Student: What are we starting with?

Tutor: The target is profilin, an actin-binding protein, here from a flowering plant. The binder is a helical minibinder of 90 residues. All structures and binding effects here are computed predictions, not laboratory measurements.

Target: MSWQAYVDDQLMGSGYLSAAAITGHDGGLRAKSSTFPEEIKAIMDGFTEPGLLYQNGVPLGGTKYLVVEATSASIYGKKGAGGIIIRKTVNTIIIGIYNENVSPGNSAMVVEKLGDYLEENGY

Starting binder: MSEEEFSERELDLVVFIKYRRALRLLEEGSPEAEEAVREFKRAARFARDDELMREFLEFKVEEVRRKRGDRVAELFSEAQDIVEEKLEEQ

Backbone model:
């Protein structure tokens, strides 16, 4: 399965995300949904300095998400009724954005399910 | 985390987040892992009914017992039991 198929079928096809992307750890884009913002630069820094994320939020697409929780492998952010889920695997970062029309819990689980699958397969 | 910061539709997300954080810290051998498990247990009563939540409630208790001992494993098991009970009430 290609990176674009993971984004299109597993993430966007779930119906629980409004936008999604997969990158390498260097921020290099592997695939994205059509409306996903292009600017993904700061995300890796957040996994190494989570205190700054709590202070500054997660910047993406000219906006900021308030950090709800961060671990070494995941960042969960919120903006109004929408939010962002970021999962880091061995070789990838999976990013999902959700809006007010879906369950935030299901959105997070879709992202984490793909992340667990990729990591089990060496990615 | 304040309950006033989350709406009803976000409660399953809160439970899931605490569950994932606890598991991650346990895997890392973190000194914060036990408190993270307690936070998961406190959040567990807010579980509602997300169709995917049931898929994530895999029984990890024996792995936790091997790594962190009986006390932490029992605490984790109690939190999972509370989530499962709440899901069945729906």
């Amino acid at each position: 399965m290609s990176w674009q198929a993971y984004v299109d079928d597993q993430l966007m096809g779930s119906g629980y995300l409004s936008a999604a992307a997969i990158t390498g750890h260097d921020g290099g884009l592997r695939a994205k949904s059509s409306t996903f913002p292009e600017e993904i630069k700061a995300i890796m820094d957040g996994f190494t300095e989570p205190g700054l994320l709590y202070q500054n939020g997660v910047p993406l697409g000219g906006t900021k998400y308030l950090v709800v929780e961060a671990t070494s492998a995941s960042i969960y952010g919120k903006k109004g009724a929408g939010g962002i889920i970021i999962r880091k695997t061995v070789n990838t970062i999976i990013i999902g954005i959700y809006n007010e029309n879906v369950s935030p819990g299901n959105s997070a689980m879709v992202v984490e399910k793909l992340g667990d699958y990729l990591e089990e397969n060496g990615y | 985390m304040s309950e006033e910061e989350f709406s009803e539709r976000e409660l399953d997300l809160v439970v899931f987040i605490k569950y994932r954080r606890a598991l991650r810290l346990l895997e890392e051998g973190s000194p914060e892992a036990e408190e993270a498990v307690r936070e998961f247990k406190r959040a567990a009563r807010f579980a509602r009914d997300d169709e995917l939540m049931r898929e994530f409630l895999e029984f990890k208790v024996e792995e936790v017992r091997r790594k962190r001992g009986d006390r932490v494993a029992e605490l984790f098991s109690e939190a999972q039991d509370i989530v499962e009970e709440k899901l069945e009430e729906q």

The binder's helix 1 lies across the target's strands around E69, Y76 and K78 and along the target helix beginning at P104. The binder's helix 3 meets that same helix at N106, M109 and K113.

Student: What does R20D/E51H/L52R do?

Tutor: The binder's R20 forms salt bridges with target E112 and D116, E51 grazes target Y16 and N106, and L52 packs against target N106 and M109. The predicted effect is strongly negative, and no reliable pose emerges. Aspartate may repel the acidic pair, and arginine may suit M109 poorly, but the causes cannot be separated.

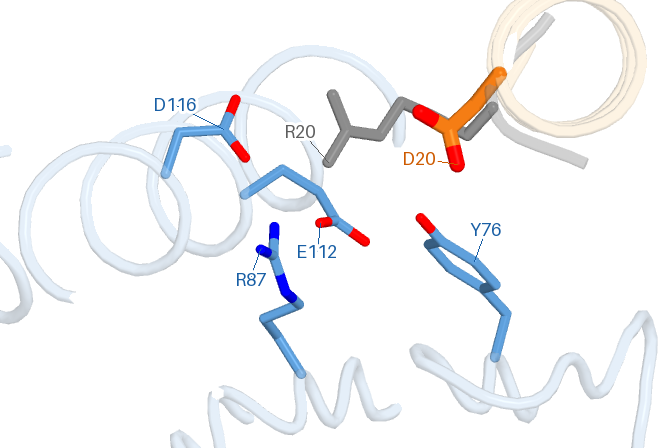
R20D near target Y76, R87, E112 and D116, with the old side chain gray, the new one orange and target residues blue. Each close-up shows one of several predicted models, with close polar atoms joined by dashes; a bond that most other predictions lack is treated as absent in the text.

Student: And E28W/D50N/E51V?

Tutor: E28 hydrogen-bonds to target S72, while D50 bonds to target S103 and rests on N106, which E51 brushes. This variant is less likely to bind, by the model. W28 and V51 find no stable partner, and N50 touches target M109 instead. Losing the hydrogen bonds may be the cost.

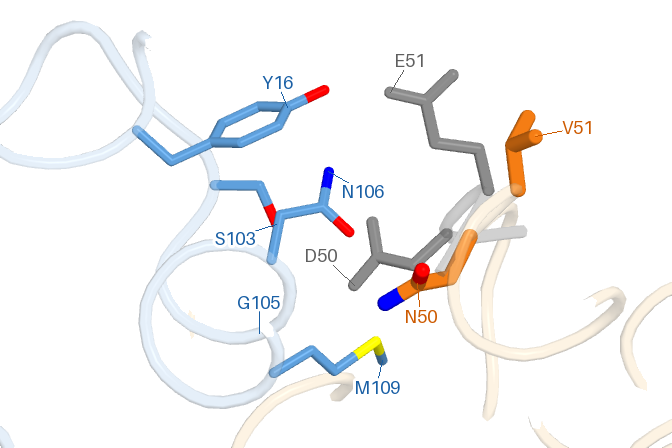
D50N/E51V near target Y16, S103, G105, N106 and M109.

Student: What about R20K, at the arginine that pairs with target E112 and D116?

Tutor: Predicted binding is essentially unchanged, so the parent stays. Lysine keeps the D116 salt bridge and still lies against E112. A long, positive side chain seems sufficient here.

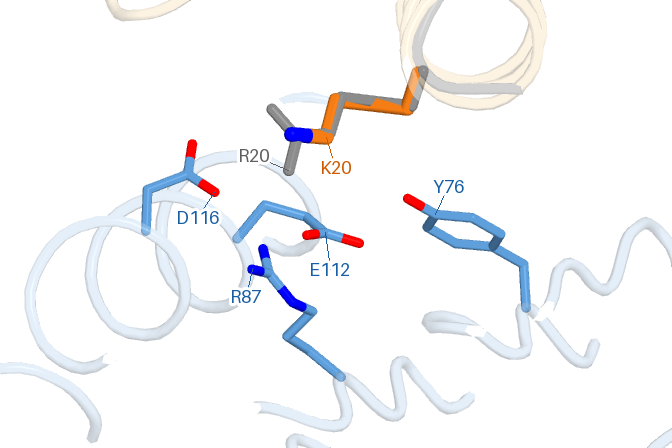
R20K beside target Y76, R87, E112 and D116.

Student: How does R9Y fare?

Tutor: R9 hydrogen-bonds to the target backbone at A81, N99, E100 and V102, and leans on E100 and P104. The substitution is predicted to diminish binding. Tyrosine packs against target S103 and P104 but makes none of those bonds, probably because it lacks arginine's spread of donors for backbone carbonyls.

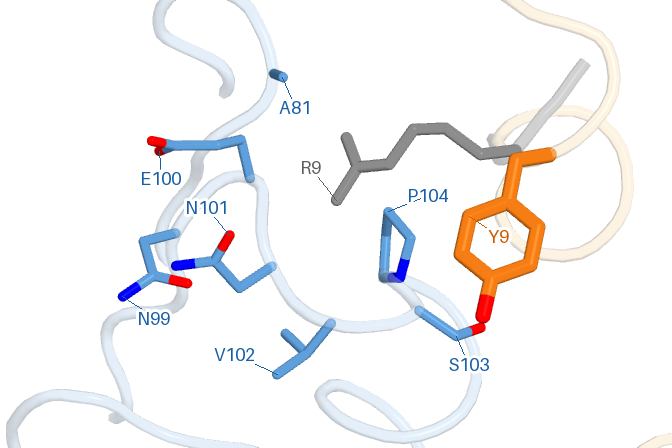
R9Y with target A81 and the stretch from N99 to P104.

Student: What happens with E5D/F59M/I82A?

Tutor: E5 has a backbone hydrogen bond with target K78, while F59 and I82 have no lasting contact with the target. The predicted effect is positive, and this becomes the parent. D5 keeps the bond, and neither M59 nor A82 gains a steady partner, so the contacts do not explain the improvement.

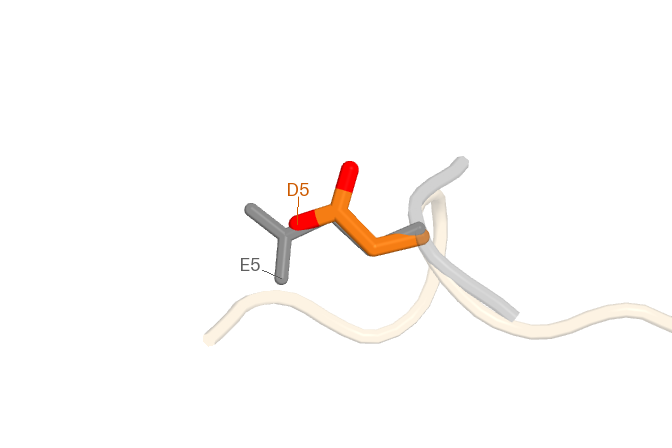
E5D, with no target residue near enough to draw.

Student: And L13Y on that parent?

Tutor: L13, in helix 1, rests on target P104 and G105. The substitution is predicted to boost binding and is carried forward. The pose shifts, and Y13 reaches target Y76, K78, Y98 and P104. The larger ring probably fills the space between strands and helix better. The binder's F16 also gains target Y76 and G105, although R20 loses its bridge to target D116.

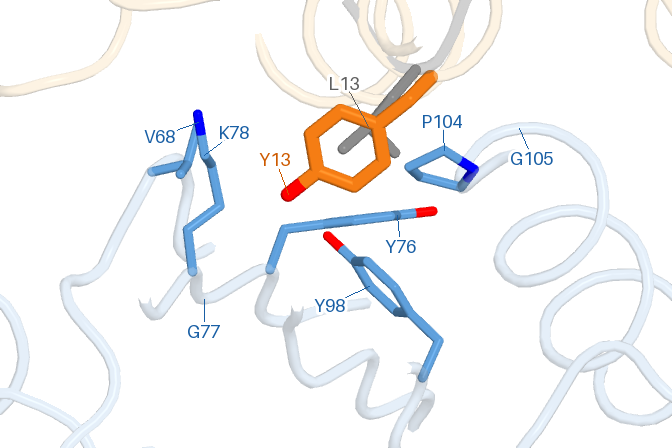
L13Y among target V68, Y76, G77, K78, Y98, P104 and G105.

Student: What comes of E3Y/R9E/I17L?

Tutor: E3 has no regular partner, R9 bonds to the target backbone at A81, N99 and V102, and I17 packs against target V68, E69 and Y76. Binding is much less likely, by the model. The pose moves, Y3 stays free, E9 loses its hold and L17 loses V68. Glutamate cannot donate arginine's hydrogen bonds, a plausible cause, though it is not isolated.

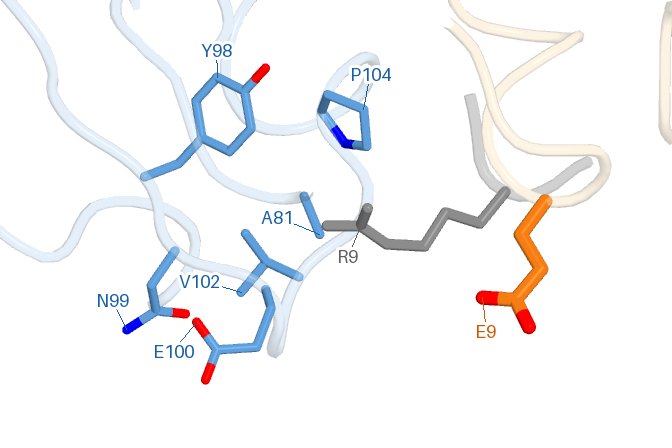
R9E near target A81, Y98, N99, E100, V102 and P104.

Student: How about M1V/I17L/E63K?

Tutor: In this parent M1 has no steady contact, I17 sits on target V68, E69 and Y76, and E63 lies near the like charges of target D116 and E119. The predicted effect is sharply negative. V1 picks up V68 as L17 loses it, K63 finds no partner, and the binder's R9 loses its bonds to target A81 and N99. Leucine's different branching may fit less well, but any of the substitutions could contribute.

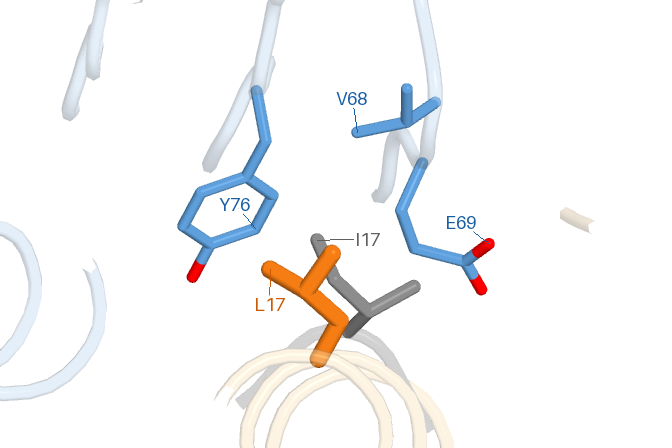
I17L beside target V68, E69 and Y76.

Student: And D5S/F16W/E63K?

Tutor: D5 makes the backbone bond with target K78, F16 packs against target Y76, G105, A108, M109 and E112, and E63 is near the target's acids. Together these are predicted to diminish binding greatly. S5 keeps its bond and K63 again goes unpaired, while W16 loses Y76 and G105 in a shifted pose. Tryptophan may be too bulky, and removing the apparent repulsion at 63 does not rescue the variant.

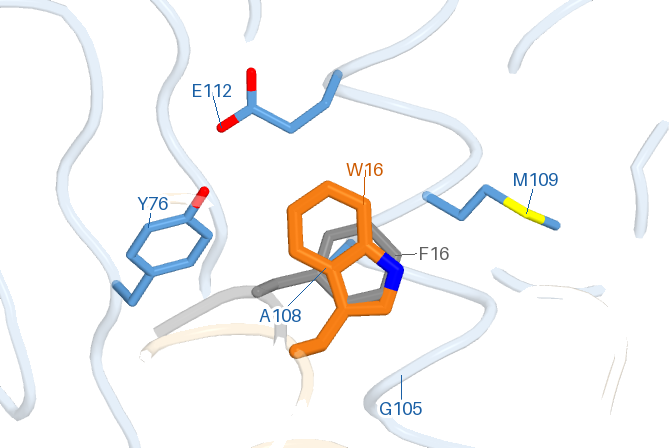
F16W against target Y76, G105, A108, M109 and E112.

Student: What does D5E/R20T/E55W do?

Tutor: D5 bonds with target K78. R20 now rests on target A73 and S74, hydrogen-bonds to S74 and pairs with E112. E55 lies on target M109 and bridges to K113. The predicted effect is large and negative. The pose shifts, E5 hardly reaches K78, T20 bonds to target Y76 instead, and W55 packs against M109 and K113. The new contacts apparently cannot make up for the lost charge pairs.

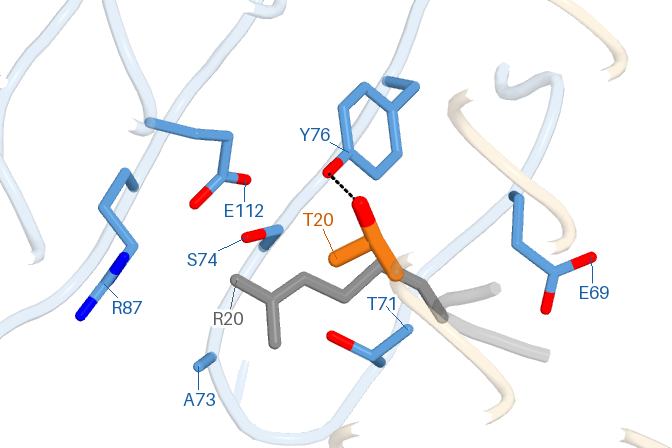
R20T near target E69, T71, A73, S74, Y76, R87 and E112.

Student: What about E3Y/R9Y/R20S?

Tutor: E3 is free, R9 holds the target backbone around N99, and R20 holds target S74 and E112. This variant is far less likely to bind, by the model. Y3 engages nothing, and Y9 and S20 only skim the surface. Giving up both arginines probably explains it, consistent with R9Y's earlier cost on its own.

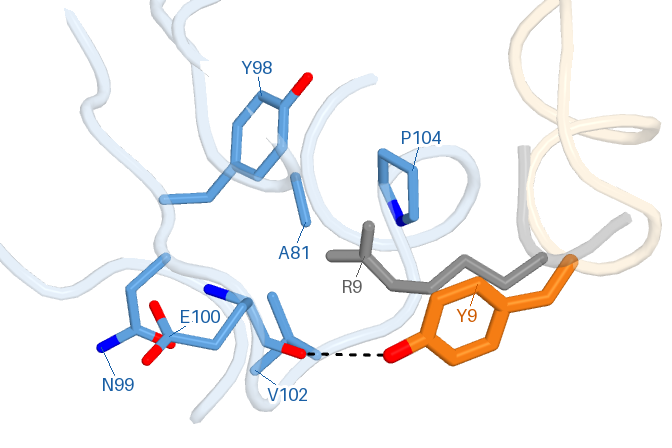
R9Y near target A81, Y98, N99, E100, V102 and P104.

Student: And L52S by itself?

Tutor: L52, in helix 3, covers target G105, N106 and M109. The substitution is predicted to diminish binding severely, and the model finds no dependable pose. Serine is probably too small and polar to cover that patch.

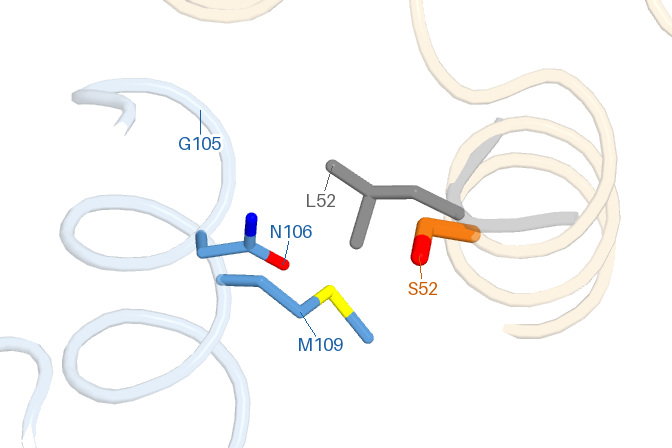
L52S, laid onto the parent's pose, near target G105, N106 and M109.

Student: What about L52N, on that same patch?

Tutor: The predicted effect is again strongly negative. N52 only grazes target M109, the binder's E55 and M59 lose their packing there, and M59 loses target K113 too. Asparagine is close to leucine in size, so nonpolar character seems to matter, perhaps for seating helix 3 as a whole.

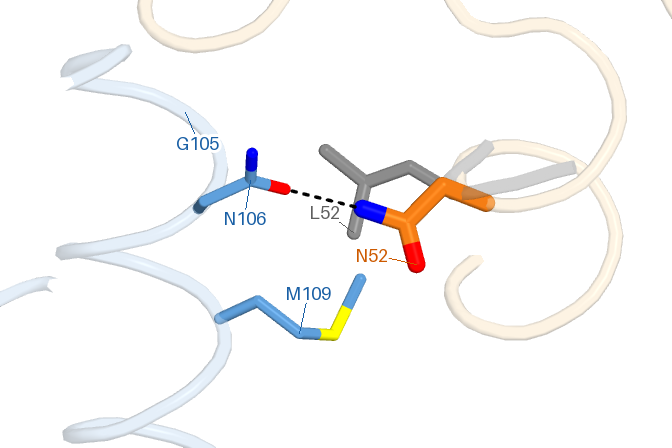
L52N beside target G105, N106 and M109.

Student: How does R20A fare?

Tutor: Without R20's hydrogen bond to target S74 and salt bridge to E112, binding is much less likely, by the model. A20 touches target E69 and Y76 instead, and the binder's Y13 loses Y76. Since lysine was tolerated in the starting design, length and positive charge are probably what this position needs.

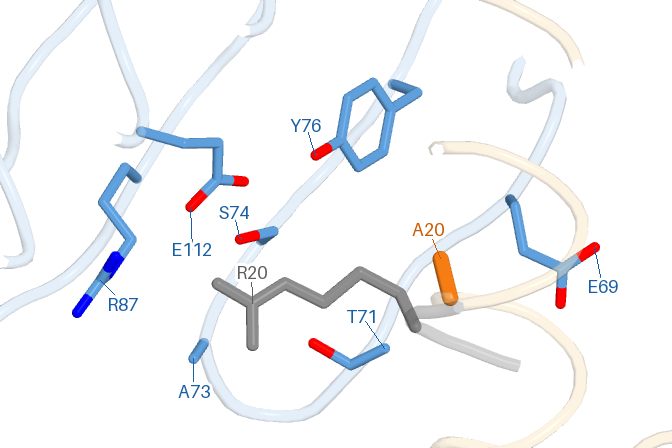
R20A near target E69, T71, A73, S74, Y76, R87 and E112.

Student: And S2W?

Tutor: S2 lies in the binder's opening loop, with no consistent target contact. The predicted effect is strongly negative. W2 finds no partner either, yet the pose shifts, with Y13 losing target K78 and F16 losing target G105. The contacts do not show why.

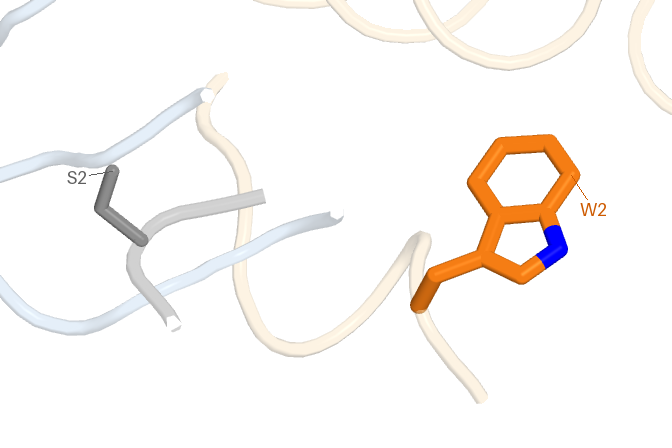
S2W, with the old binder laid onto the new pose and no target residue near enough to draw.

Student: What happens with F6D/E10K/F16I?

Tutor: F6 rests on target V68, E10 pairs with target K78, and F16 spans target Y76 and the helix around M109. The combination is predicted to diminish binding drastically, leaving no trustworthy pose. Removing both aromatic rings and placing a lysine near K78 could each contribute.

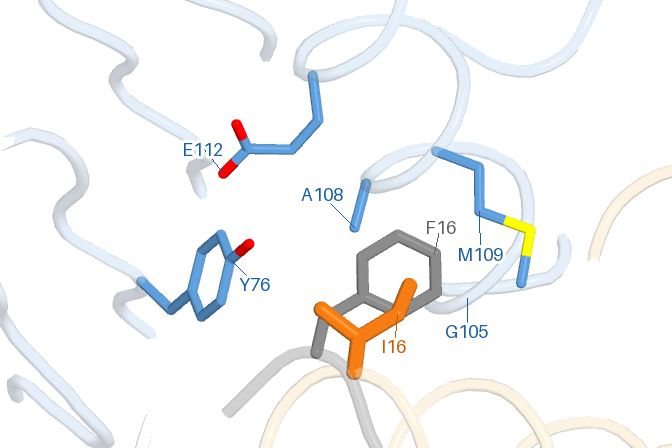
F16I near target Y76, G105, A108, M109 and E112.

Student: Which design comes out best overall?

Tutor: The one carrying E5D/L13Y/F59M/I82A. It has a confidently modelled interface and is far more likely to bind than the start, by the model.

Final binder: MSEEDFSERELDYVVFIKYRRALRLLEEGSPEAEEAVREFKRAARFARDDELMREFLEMKVEEVRRKRGDRVAELFSEAQDAVEEKLEEQ

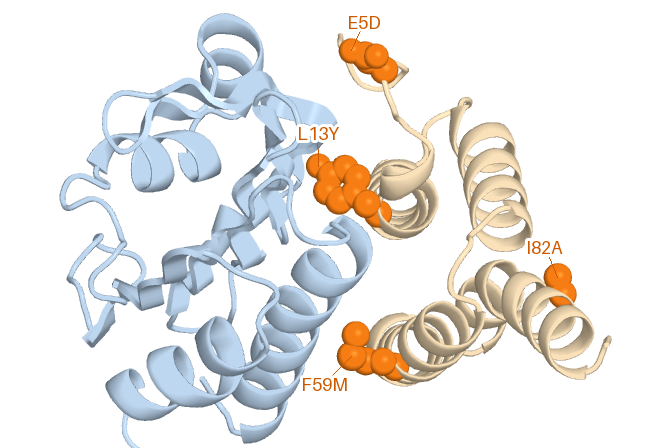
The final complex, with the target pale blue, the binder pale orange and side chains that differ from the start as orange spheres.

Student: So what does this target want from a binder?

Tutor: The predictions favor a nonpolar and aromatic center flanked by polar anchors. Single substitutions give the clearest evidence: tyrosine at binder position 13, between target Y76, Y98 and P104; leucine at 52, over target M109; arginine at 9, for the target backbone around N99; and a long, positive side chain at 20, near target E112.

Evidence from combined substitutions is weaker, but it favors keeping the binder's F6 and I17 on target V68, F16 against the target helix, and E10 and E55 paired with target K78 and K113.

The predictions disfavor polar residues at 52, short side chains at 20, and tyrosine or glutamate at 9. They also caution against assuming that a position outside the interface is free to change, as S2W shows.